# Reading an antibody interface, side chain by side chain

The target, the ferredoxin reductase component of 3-ketosteroid-9-alpha-monooxygenase from Mycobacteriaceae (possibly just one domain): MFKSLDSDPFAAVVIEEDDSDQEPATAVVTLDGTTHEVRWPRSATLLDVLLDKGLDAPFSCREGHCGACAVLKKSGDVEMKINDVLEPSDLEEGLILGCQATPVSDSVEVTYDE

The starting antibody Fv, numbered sequentially along each chain: VH: QVQLVQSGAEVKKPGSSVKVSCKASGGSFSNYIVSWVRQAPGQGLEWMGWIYPGSGTTNYAQKFQGRVIITADESSNTAYMELNSLKSEDTAVYYCAKEEDNYYGGRRSSNAADMAIWGQGTMVTVSS VL: DIVLTQTPLSLPVSLGDQASISCRSSQSRGEILRRWRLHWYLQKPGQSPKLLIYKASNRASGVPDRFSGSGSGTDFTLKISRVEAEDLGVYFCSQLSDSASITFGAGTKLELK

The two are predicted to dock like this:
Amino acid sequence: MFKSLDSDPFAAVVIEEDDSDQEPATAVVTLDGTTHEVRWPRSATLLDVLLDKGLDAPFSCREGHCGACAVLKKSGDVEMKINDVLEPSDLEEGLILGCQATPVSDSVEVTYDE
Amino acid sequence: QVQLVQSGAEVKKPGSSVKVSCKASGGSFSNYIVSWVRQAPGQGLEWMGWIYPGSGTTNYAQKFQGRVIITADESSNTAYMELNSLKSEDTAVYYCAKEEDNYYGGRRSSNAADMAIWGQGTMVTVSS
Amino acid sequence: DIVLTQTPLSLPVSLGDQASISCRSSQSRGEILRRWRLHWYLQKPGQSPKLLIYKASNRASGVPDRFSGSGSGTDFTLKISRVEAEDLGVYFCSQLSDSASITFGAGTKLELK
């Protein structure tokens, strides 16, 4: 049972649309050999949009502490709200925390498969 | 230097519970994952679960879900592991272990829940 | 759940030998995530485990440079260039999963011939 994402999908959609000044980014996500393009509102985390699309993206704490949501960014720019787990060398390699990342660029490409 | 000091050895009867403490001294406790790992005599290491003391978030190994409770008290820099409904196969040394204490940018060094600092171990013997 | 398969389970050596210990991961993610989540520990007789290598290839503080770690694909290797008596004991690999659970390999006992 997904306890954190499924509690109120309708309310979550309403809240996430409060950044109407800026067009959503595009997340290009490779997961288990399949590449997905998903709309990524600027206020939403990568994990939120993947779970909303029914994709089996990994997570546990959702708090930026445990590292389960780590994913490799291949292109684009993100910001992270909390990062207690990735060191500068990890960031240089392209790792980001999917549960904390919001898009800065118009398109962001990530992969769980590399 | 950070040290983890665990409570003393315990002898328990089947069906009872044990609560092992793990006190951090000489360093920071908050913002680091603390894991509990056990080792039955002559056996390998078995991860039981972890806690992030700052939020109280826990993660338990499936084998122990429903029997283990991991807690932390930030004010005393102490983590606890309680194992219920003890059986003879729970006889083991129980370790607490903590992520590395090195800081990056005024925060902690992250090593993907590595176990850089280990307690001395607590022997729990379950016998009738 | 991740399965970490260590080989060999027992590795007899003479002092001064090079030793090589393998850990193969069943984790389905790509190589970078598998490597980032993999650590090595040594448990000497009568002691608590001690971190040797984190994130597959980084030596922990105070670990001699005769220890090195590497990995490719699902296979990870710990090497000791010249075994010393203080290196004897059981070596474990561990890996963090997609759900932030932790798995240990069964261990490799490094012992004198």
């Amino acid at each position: 049972m997904f306890k954190s994402l499924d509690s109120d999908p309708f309310a979550a959609v309403v809240i996430e649309e409060d950044d109407s000044d800026q067009e959503p980014a595009t997340a290009v996500v490779t997961l288990d050999g399949t590449t997905h393009e998903v709309r990524w509102p600027r206020s939403a985390t990568l994990l939120d949009v993947l779970l909303d699309k029914g994709l089996d993206a990994p997570f546990s704490c959702r708090e930026g502490h445990c590292g389960a949501c780590a994913v490799l960014k291949k292109s684009g720019d993100v910001e992270m709200k909390i990062n207690d787990v990735l060191e500068p060398s990890d960031l240089e390699e392209g790792l980001i925390l999917g549960c904390q990342a919001t898009p800065v660029s118009d398109s962001v490409e990530v992969t769980y498969d590399e | 230097q950070v040290q983890l000091v665990q409570s003393g050895a315990e002898v328990k009867k089947p069906g009872s519970s044990v609560k092992v403490s793990c006190k951090a001294s000489g360093g920071s406790f908050s913002n680091y994952i603390v894991s509990w790992v056990r080792q039955a005599p002559g056996q390998g290491l078995e991860w039981m679960g972890w806690i992030y003391p700052g939020s109280g978030t826990t993660n338990y190994a499936q084998k122990f879900q429903g029997r283990v409770i991991i807690t932390a008290d930030e004010s005393s820099n102490t983590a606890y592991m309680e194992l219920n409904s003890l059986k003879s196969e729970d006889t083991a040394v129980y370790y607490c272990a903590k992520e590395e204490d090195n800081y990056y940018g005024g925060r902690r060094s992250s090593n993907a829940a590595d176990m850089a600092i280990w307690g001395q171990g607590t022997m729990v013997t379950v016998s009738s | 759940d991740i399965v970490l398969t260590q080989t060999p389970l027992s590795l007899p050596v003479s002092l001064g030998d090079q030793a090589s210990i393998s850990c193969r991961s069943s984790q389905s993610r790509g190589e970078i995530l598998r490597r980032w989540r993999l650590h090595w520990y040594l448990q000497k007789p009568g002691q608590s485990p001690k971190l040797l290598i984190y994130k597959a290839s980084n030596r922990a503080s105070g670990v001699p440079d005769r220890f090195s770690g590497s990995g490719s694909g699902t296979d990870f290797t710990l090497k000791i260039s010249r075994v010393e008596a203080e290196d004897l004991g059981v070596y474990f690999c561990s890996q963090l999963s997609d759900s932030a659970s932790i798995t240990f390999g069964a261990g490799t006992k490094l012992e004198l011939k």

Let's look at the site, which is mostly loops. The target offers a cysteine-bearing stretch from Pro58 to Ala68, an acidic region around Asp84, Glu87 and Asp90, and a tail from Tyr112 to Glu114. Its strands add the nonpolar Ala70, Leu72 and Leu95. Every structure and outcome we will see is computed, and none is measured.

## Heavy-chain S110Y and light-chain R29I

Our first mutant is predicted to destabilize the complex severely. Originally, heavy-chain Ser110 in CDR-H3 rests against target Val85, while light-chain Arg29 in CDR-L1 forms a salt bridge with target Asp32 and leans on Tyr112. Isoleucine cannot pair with a charge, and tyrosine may be too bulky. Both explanations are guesses, since the mutant has no reliable pose.

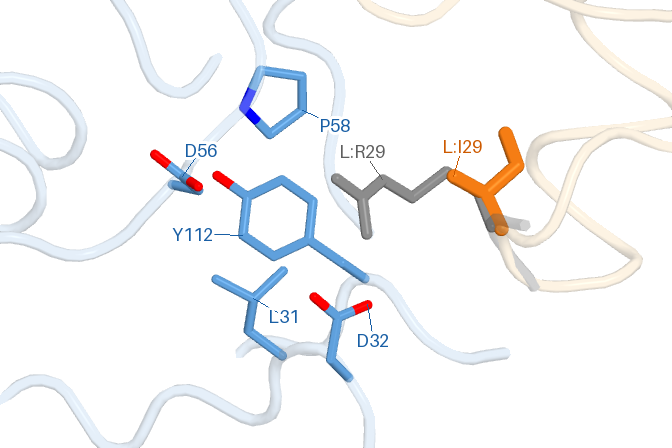
Light-chain R29I near target Asp32 and Tyr112, with the old side chain gray, the new one orange and target residues blue. Throughout, dashed lines are the polar contacts of just the one model drawn; the text follows the consensus of the predictions, so the two can differ.

## Light-chain G30K and S99G

These swaps are predicted to destabilize the complex greatly, leaving no trustworthy pose. Both original residues bind through their backbones: light-chain Gly30 to the backbone of target Tyr112, and Ser99 to target Ser60. Removing or adding a glycine changes which shapes a loop prefers, which could disturb either hydrogen bond.

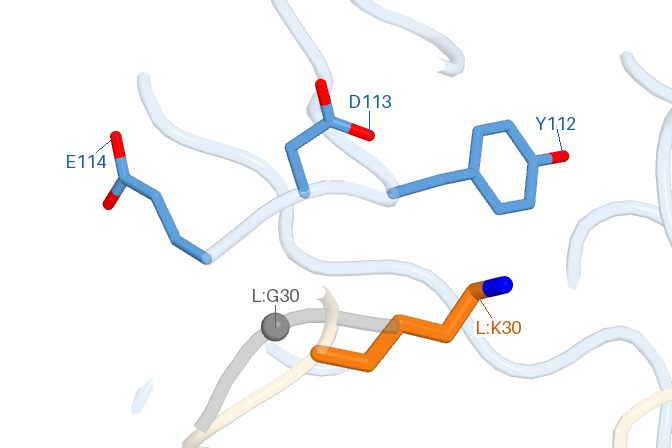
Light-chain G30K beside target Tyr112, Asp113 and Glu114.

## Heavy-chain R108Y and light-chain D98L

Here the prediction is a less stable complex. Heavy-chain Arg108 lies against target Asp84 and hydrogen-bonds to its backbone; tyrosine instead packs along target Asn83, Leu86, Glu87 and Pro88. Light-chain Leu98 touches target Pro58, as the aspartate does. Perhaps broader packing cannot make up for losing a positive charge beside an acidic surface.

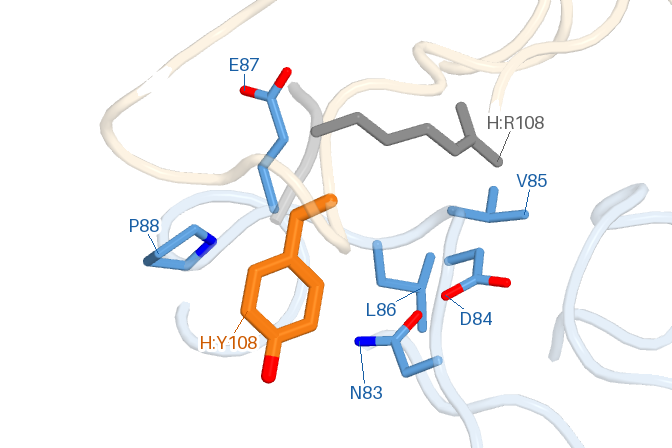
Heavy-chain R108Y along target Asn83 to Pro88, with the old binder overlaid on the new pose.

## Light-chain G30R and I32G

A large destabilization is predicted, and the binder cannot be placed with confidence. Light-chain Ile32 normally packs against target Leu72, Leu95 and Glu114, also pairing backbones with Glu114. Glycine has no side chain to supply that packing. And once again light-chain Gly30, the partner of target Tyr112, gives way to a long, charged residue. Either swap could be responsible.

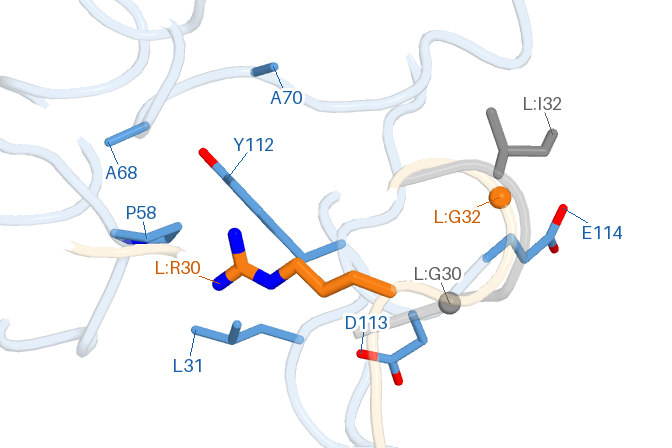
Light-chain G30R and I32G near target Ala70, Tyr112 and Glu114.

## Light-chain L33I and D98W

This mutant is predicted to destabilize the complex. Light-chain Leu33 sits against target Ala70 and Tyr112, whereas isoleucine only grazes Glu114. The two are the same size, so branching nearer the backbone may spoil the fit. Light-chain Trp98 keeps target Pro58 and reaches Tyr112, but heavy-chain Arg108 loses its packing on target Asp84.

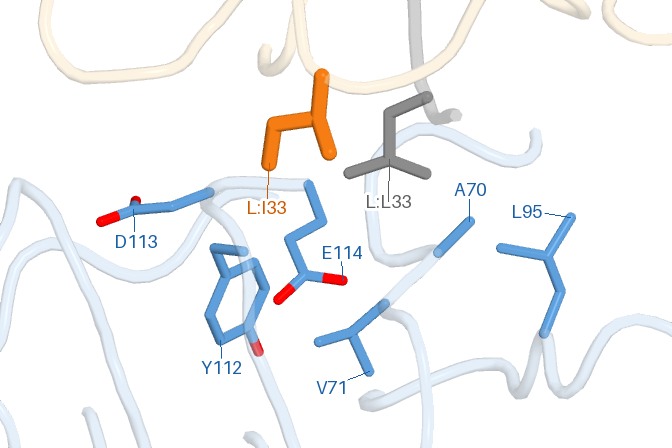
Light-chain L33I among target Ala70, Leu95, Tyr112 and Glu114.

## Heavy-chain T57F and light-chain L96F

Together, these swaps are predicted to stabilize the complex, and this becomes the best design so far. In CDR-H2, heavy-chain Thr57 touches target Cys61 and hydrogen-bonds to Glu63. Phenylalanine gives up that bond and covers both Ser60 and Cys61, plausibly a good use of a flat ring. Light-chain Phe96 brushes target Cys66 and Gly67, like leucine, plus Ala68. Heavy-chain Ser110 also gains hydrogen bonding to the backbone of target Asp84. We cannot divide the credit between the swaps.

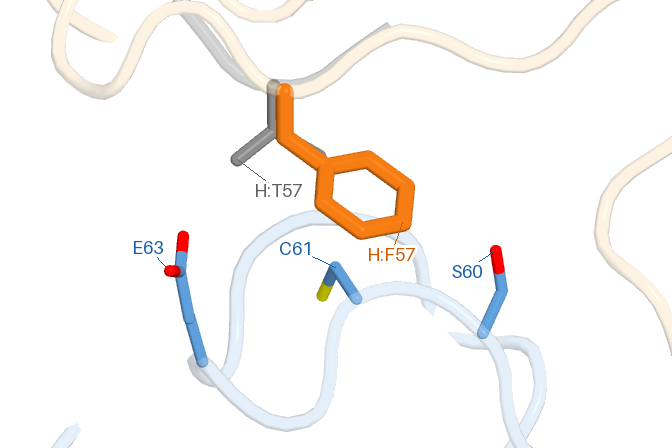
Heavy-chain T57F beside target Ser60, Cys61 and Glu63.

## Light-chain A100S

Adding just a hydroxyl in CDR-L3 is predicted to destabilize the complex. Serine keeps alanine's packing on target Cys66 and adds hydrogen bonds to the backbones of Cys66 and Ala68. Meanwhile, heavy-chain Ser110 loses its backbone pairing with target Asp84. Burying a hydroxyl means stripping away its water, and the new bonds may not repay that cost.

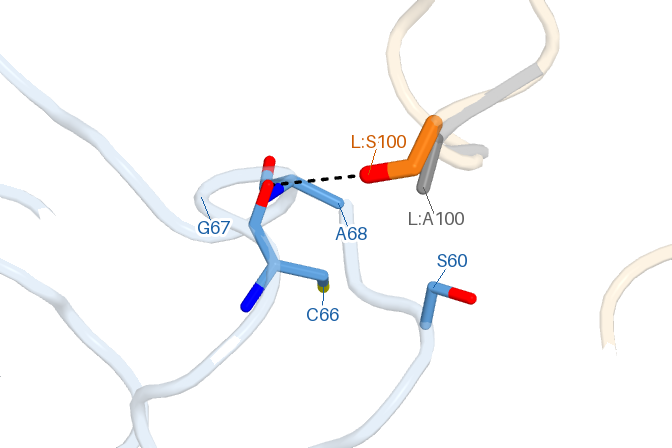
Light-chain A100S near target Cys66, Gly67 and Ala68.

## Heavy-chain N59D and light-chain E31I

The complex is predicted to be destabilized by this pair. Heavy-chain Asp59 turns asparagine's glancing contact with target Ser60 into a hydrogen bond, and light-chain Ile31 preserves the backbone pairing with target Glu114. The visible losses are next door: light-chain Arg29 slips off target Tyr112, and light-chain Ile32 off target Glu93. A subtle shift in CDR-L1 is one possible cause.

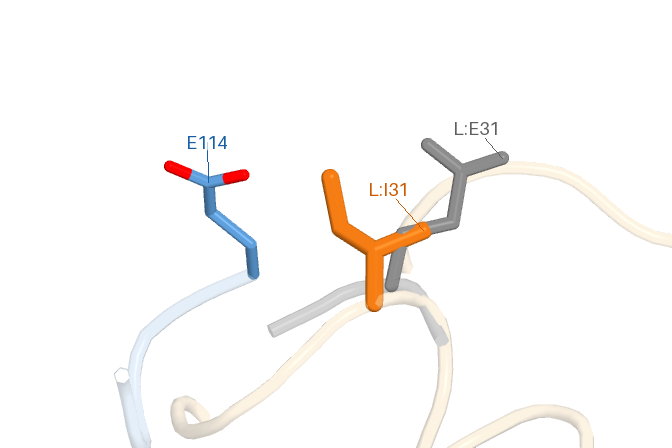
Light-chain E31I beside target Glu114.

## Heavy-chain F57Y and light-chain Y54H

This combination is predicted to destabilize the complex. Heavy-chain Tyr57 retains the packing on target Ser60 and Cys61 and adds hydrogen bonds to Ser60. In the light-chain framework, His54 loses tyrosine's faint contact with target Glu87. Heavy-chain Arg107 even gains a salt bridge to target Asp84, so the contacts don't readily explain the result.

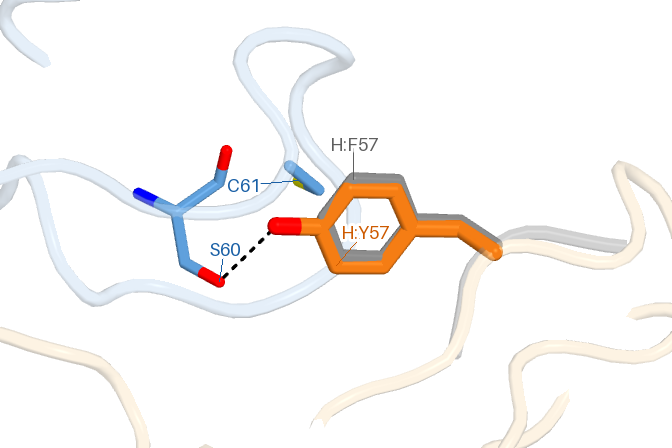
Heavy-chain F57Y against target Ser60 and Cys61.

## Heavy-chain N102K

Predicted stability is essentially unchanged, so we keep the best design so far. Heavy-chain Asn102 hardly reaches target Glu87, and lysine makes a salt bridge to it. Why no benefit? Water competes for charged groups, and holding a flexible lysine still has a price that may cancel the attraction.

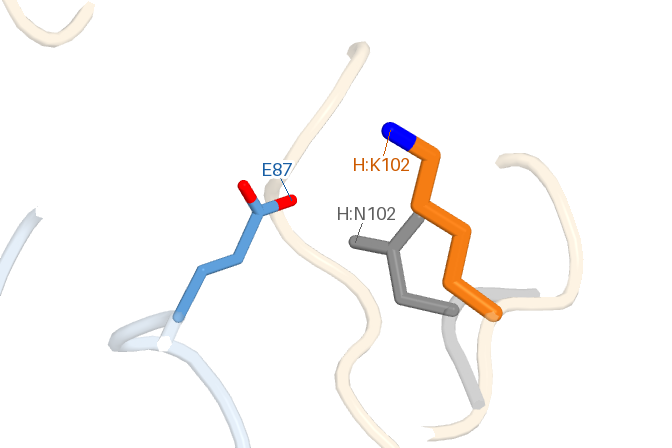
Heavy-chain N102K beside target Glu87.

## Heavy-chain E99R

This charge reversal is predicted to stabilize the complex, and we carry it forward. Heavy-chain Glu99, at the base of CDR-H3, has no steady target contact; arginine reaches the backbone of target Asp84 with a hydrogen bond. Heavy-chain Ser109 gains packing on target Val85. In exchange, heavy-chain Tyr52 loses hydrogen bonds to target His65 and Asp84, and heavy-chain Tyr104 leaves target Pro88. This swap earns the credit alone, probably in part because positive charge suits the acidic neighborhood.

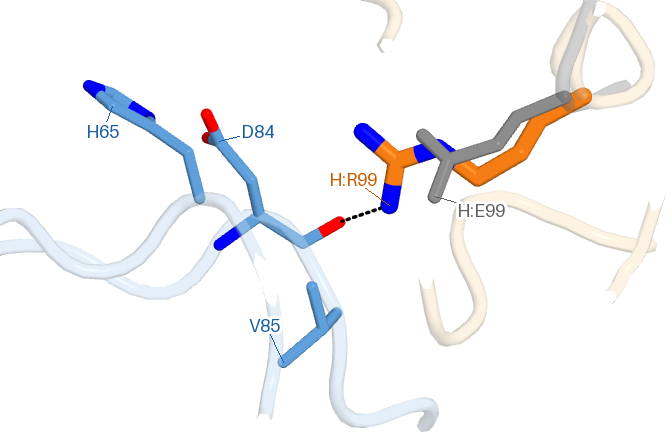
Heavy-chain E99R near target His65, Asp84 and Val85.

## Light-chain R35Y and S97Q

For this mutant, the predicted destabilization is large. Light-chain Arg35 forms a salt bridge with target Glu93, and light-chain Ser97 just brushes target Ala68; neither replacement holds a steady contact. Heavy-chain Ile33 also loses target Cys66, and light-chain Leu33 loses target Tyr112. The missing charge, or a larger glutamine unsettling the loops, could account for it.

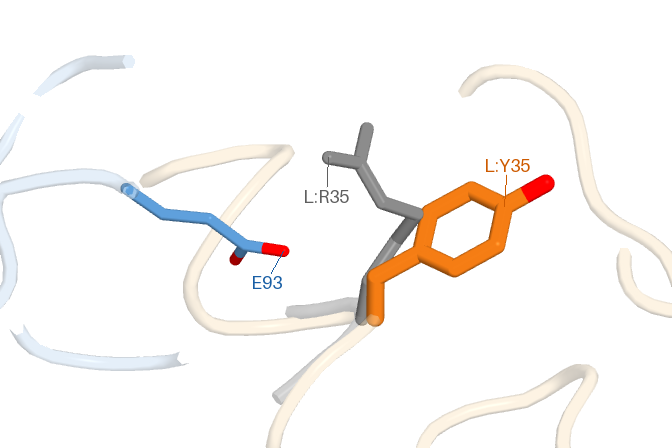
Light-chain R35Y near target Glu93.

## Heavy-chain D114L and light-chain F96L

These swaps are predicted to stabilize the complex, and both join the best design so far. Light-chain position 96 returns to leucine, loosening what has become real packing on target Cys66, Gly67 and Ala68. Heavy-chain position 114 makes no steady target contact before or after.

The gains appear elsewhere. Heavy-chain Asn59 hydrogen-bonds to target Ser60, the heavy-chain Ser109 backbone bonds to target Glu87, and heavy-chain Ala112 packs on target Cys66. Removing a negative charge may help, or CDR-H3 may settle differently, but neither swap is tested alone.

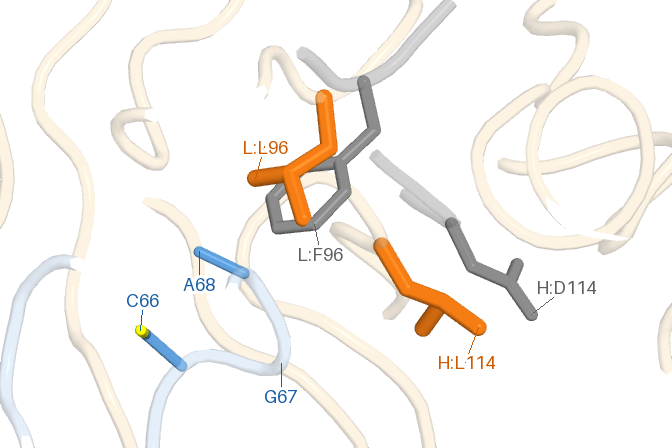
Light-chain F96L and heavy-chain D114L, with target Cys66, Gly67 and Ala68.

## Heavy-chain S110H and light-chain L33F

The prediction is a sharply destabilized complex. Light-chain Phe33 keeps leucine's contacts with target Ala70 and Tyr112 and spreads onto Val71, Leu72 and Leu95. Heavy-chain His110 trades serine's light touch on target Val85 for one on Glu87. Meanwhile, heavy-chain Asn59, Ser109 and Ala112 lose hydrogen bonds to target Ser60, Glu87 and Cys66, respectively. Extra bulk at either position may push the partners out of register.

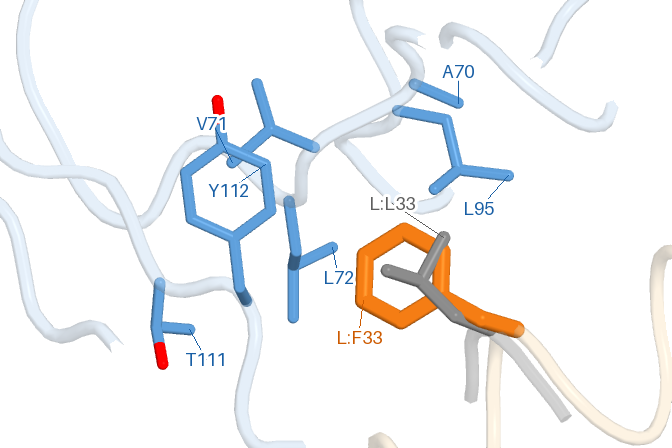
Light-chain L33F among target Ala70, Val71, Leu72, Leu95 and Tyr112.

## Heavy-chain Y52N

This swap is predicted to leave the complex about as stable as before, and it is not kept. Heavy-chain Tyr52 packs against target His65, while asparagine hydrogen-bonds to target Glu63 instead. Heavy-chain Ile33 also loses its contact with target Cys66. The new bond and the lost packing seem roughly to balance.

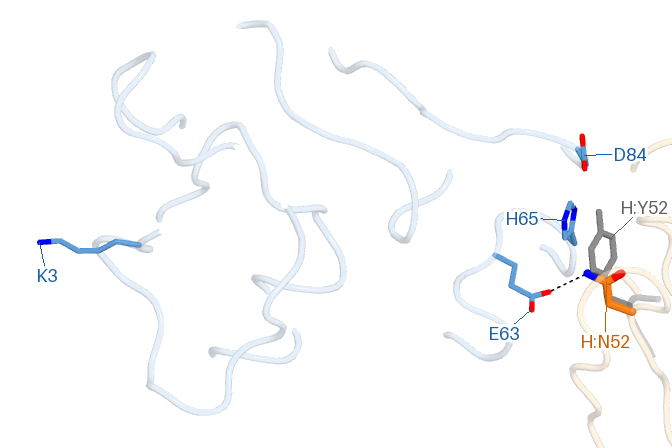
Heavy-chain Y52N near target Glu63 and His65.

## What this target wants

The overall best design carries heavy-chain T57F, E99R and D114L, with the light chain back at its original sequence: VH: QVQLVQSGAEVKKPGSSVKVSCKASGGSFSNYIVSWVRQAPGQGLEWMGWIYPGSGFTNYAQKFQGRVIITADESSNTAYMELNSLKSEDTAVYYCAKREDNYYGGRRSSNAALMAIWGQGTMVTVSS VL: DIVLTQTPLSLPVSLGDQASISCRSSQSRGEILRRWRLHWYLQKPGQSPKLLIYKASNRASGVPDRFSGSGSGTDFTLKISRVEAEDLGVYFCSQLSDSASITFGAGTKLELK

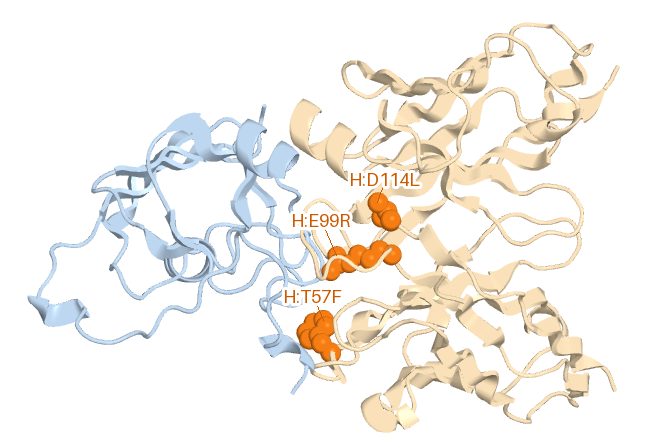
The whole final complex, with the target pale blue, the binder pale orange and side chains that differ from the start as orange spheres.

Its complex is predicted to be far more stable than the starting one, with a confidently modelled interface. Notice that neither heavy-chain Arg99 nor Leu114 is among its main contacts, so any benefit from them may be indirect.

The predictions favor leaving CDR-L1 intact, although its swaps are only tested in pairs. Light-chain Gly30, Glu31 and Ile32 pair backbones with the target's tail. Light-chain Ile32, Leu33 and Trp36 supply nonpolar side chains for the patch around target Ala70, Leu72 and Leu95, and Trp36 also hydrogen-bonds to target Asp90. Positive light-chain residues meet the acids: Arg29 at target Asp32, and Lys55 at target Glu87 and Asp90.

Around target Ser60 to Cys66, the predictions favor phenylalanine at heavy-chain 57, a hydrogen-bonding asparagine at heavy-chain 59, and nonpolar packing from heavy-chain Ile33, Trp50 and Ala112 and light-chain Ala100. In CDR-H3, they favor less negative charge, especially arginine at position 99.

They argue against a hydroxyl at light-chain 100 and, more tentatively, against bulk at light-chain 30 or heavy-chain 110, replacing light-chain Leu33, or removing the binder's arginines. An added hydrogen bond or salt bridge is not enough in itself: the predictions favor swaps that suit the fit of the whole interface.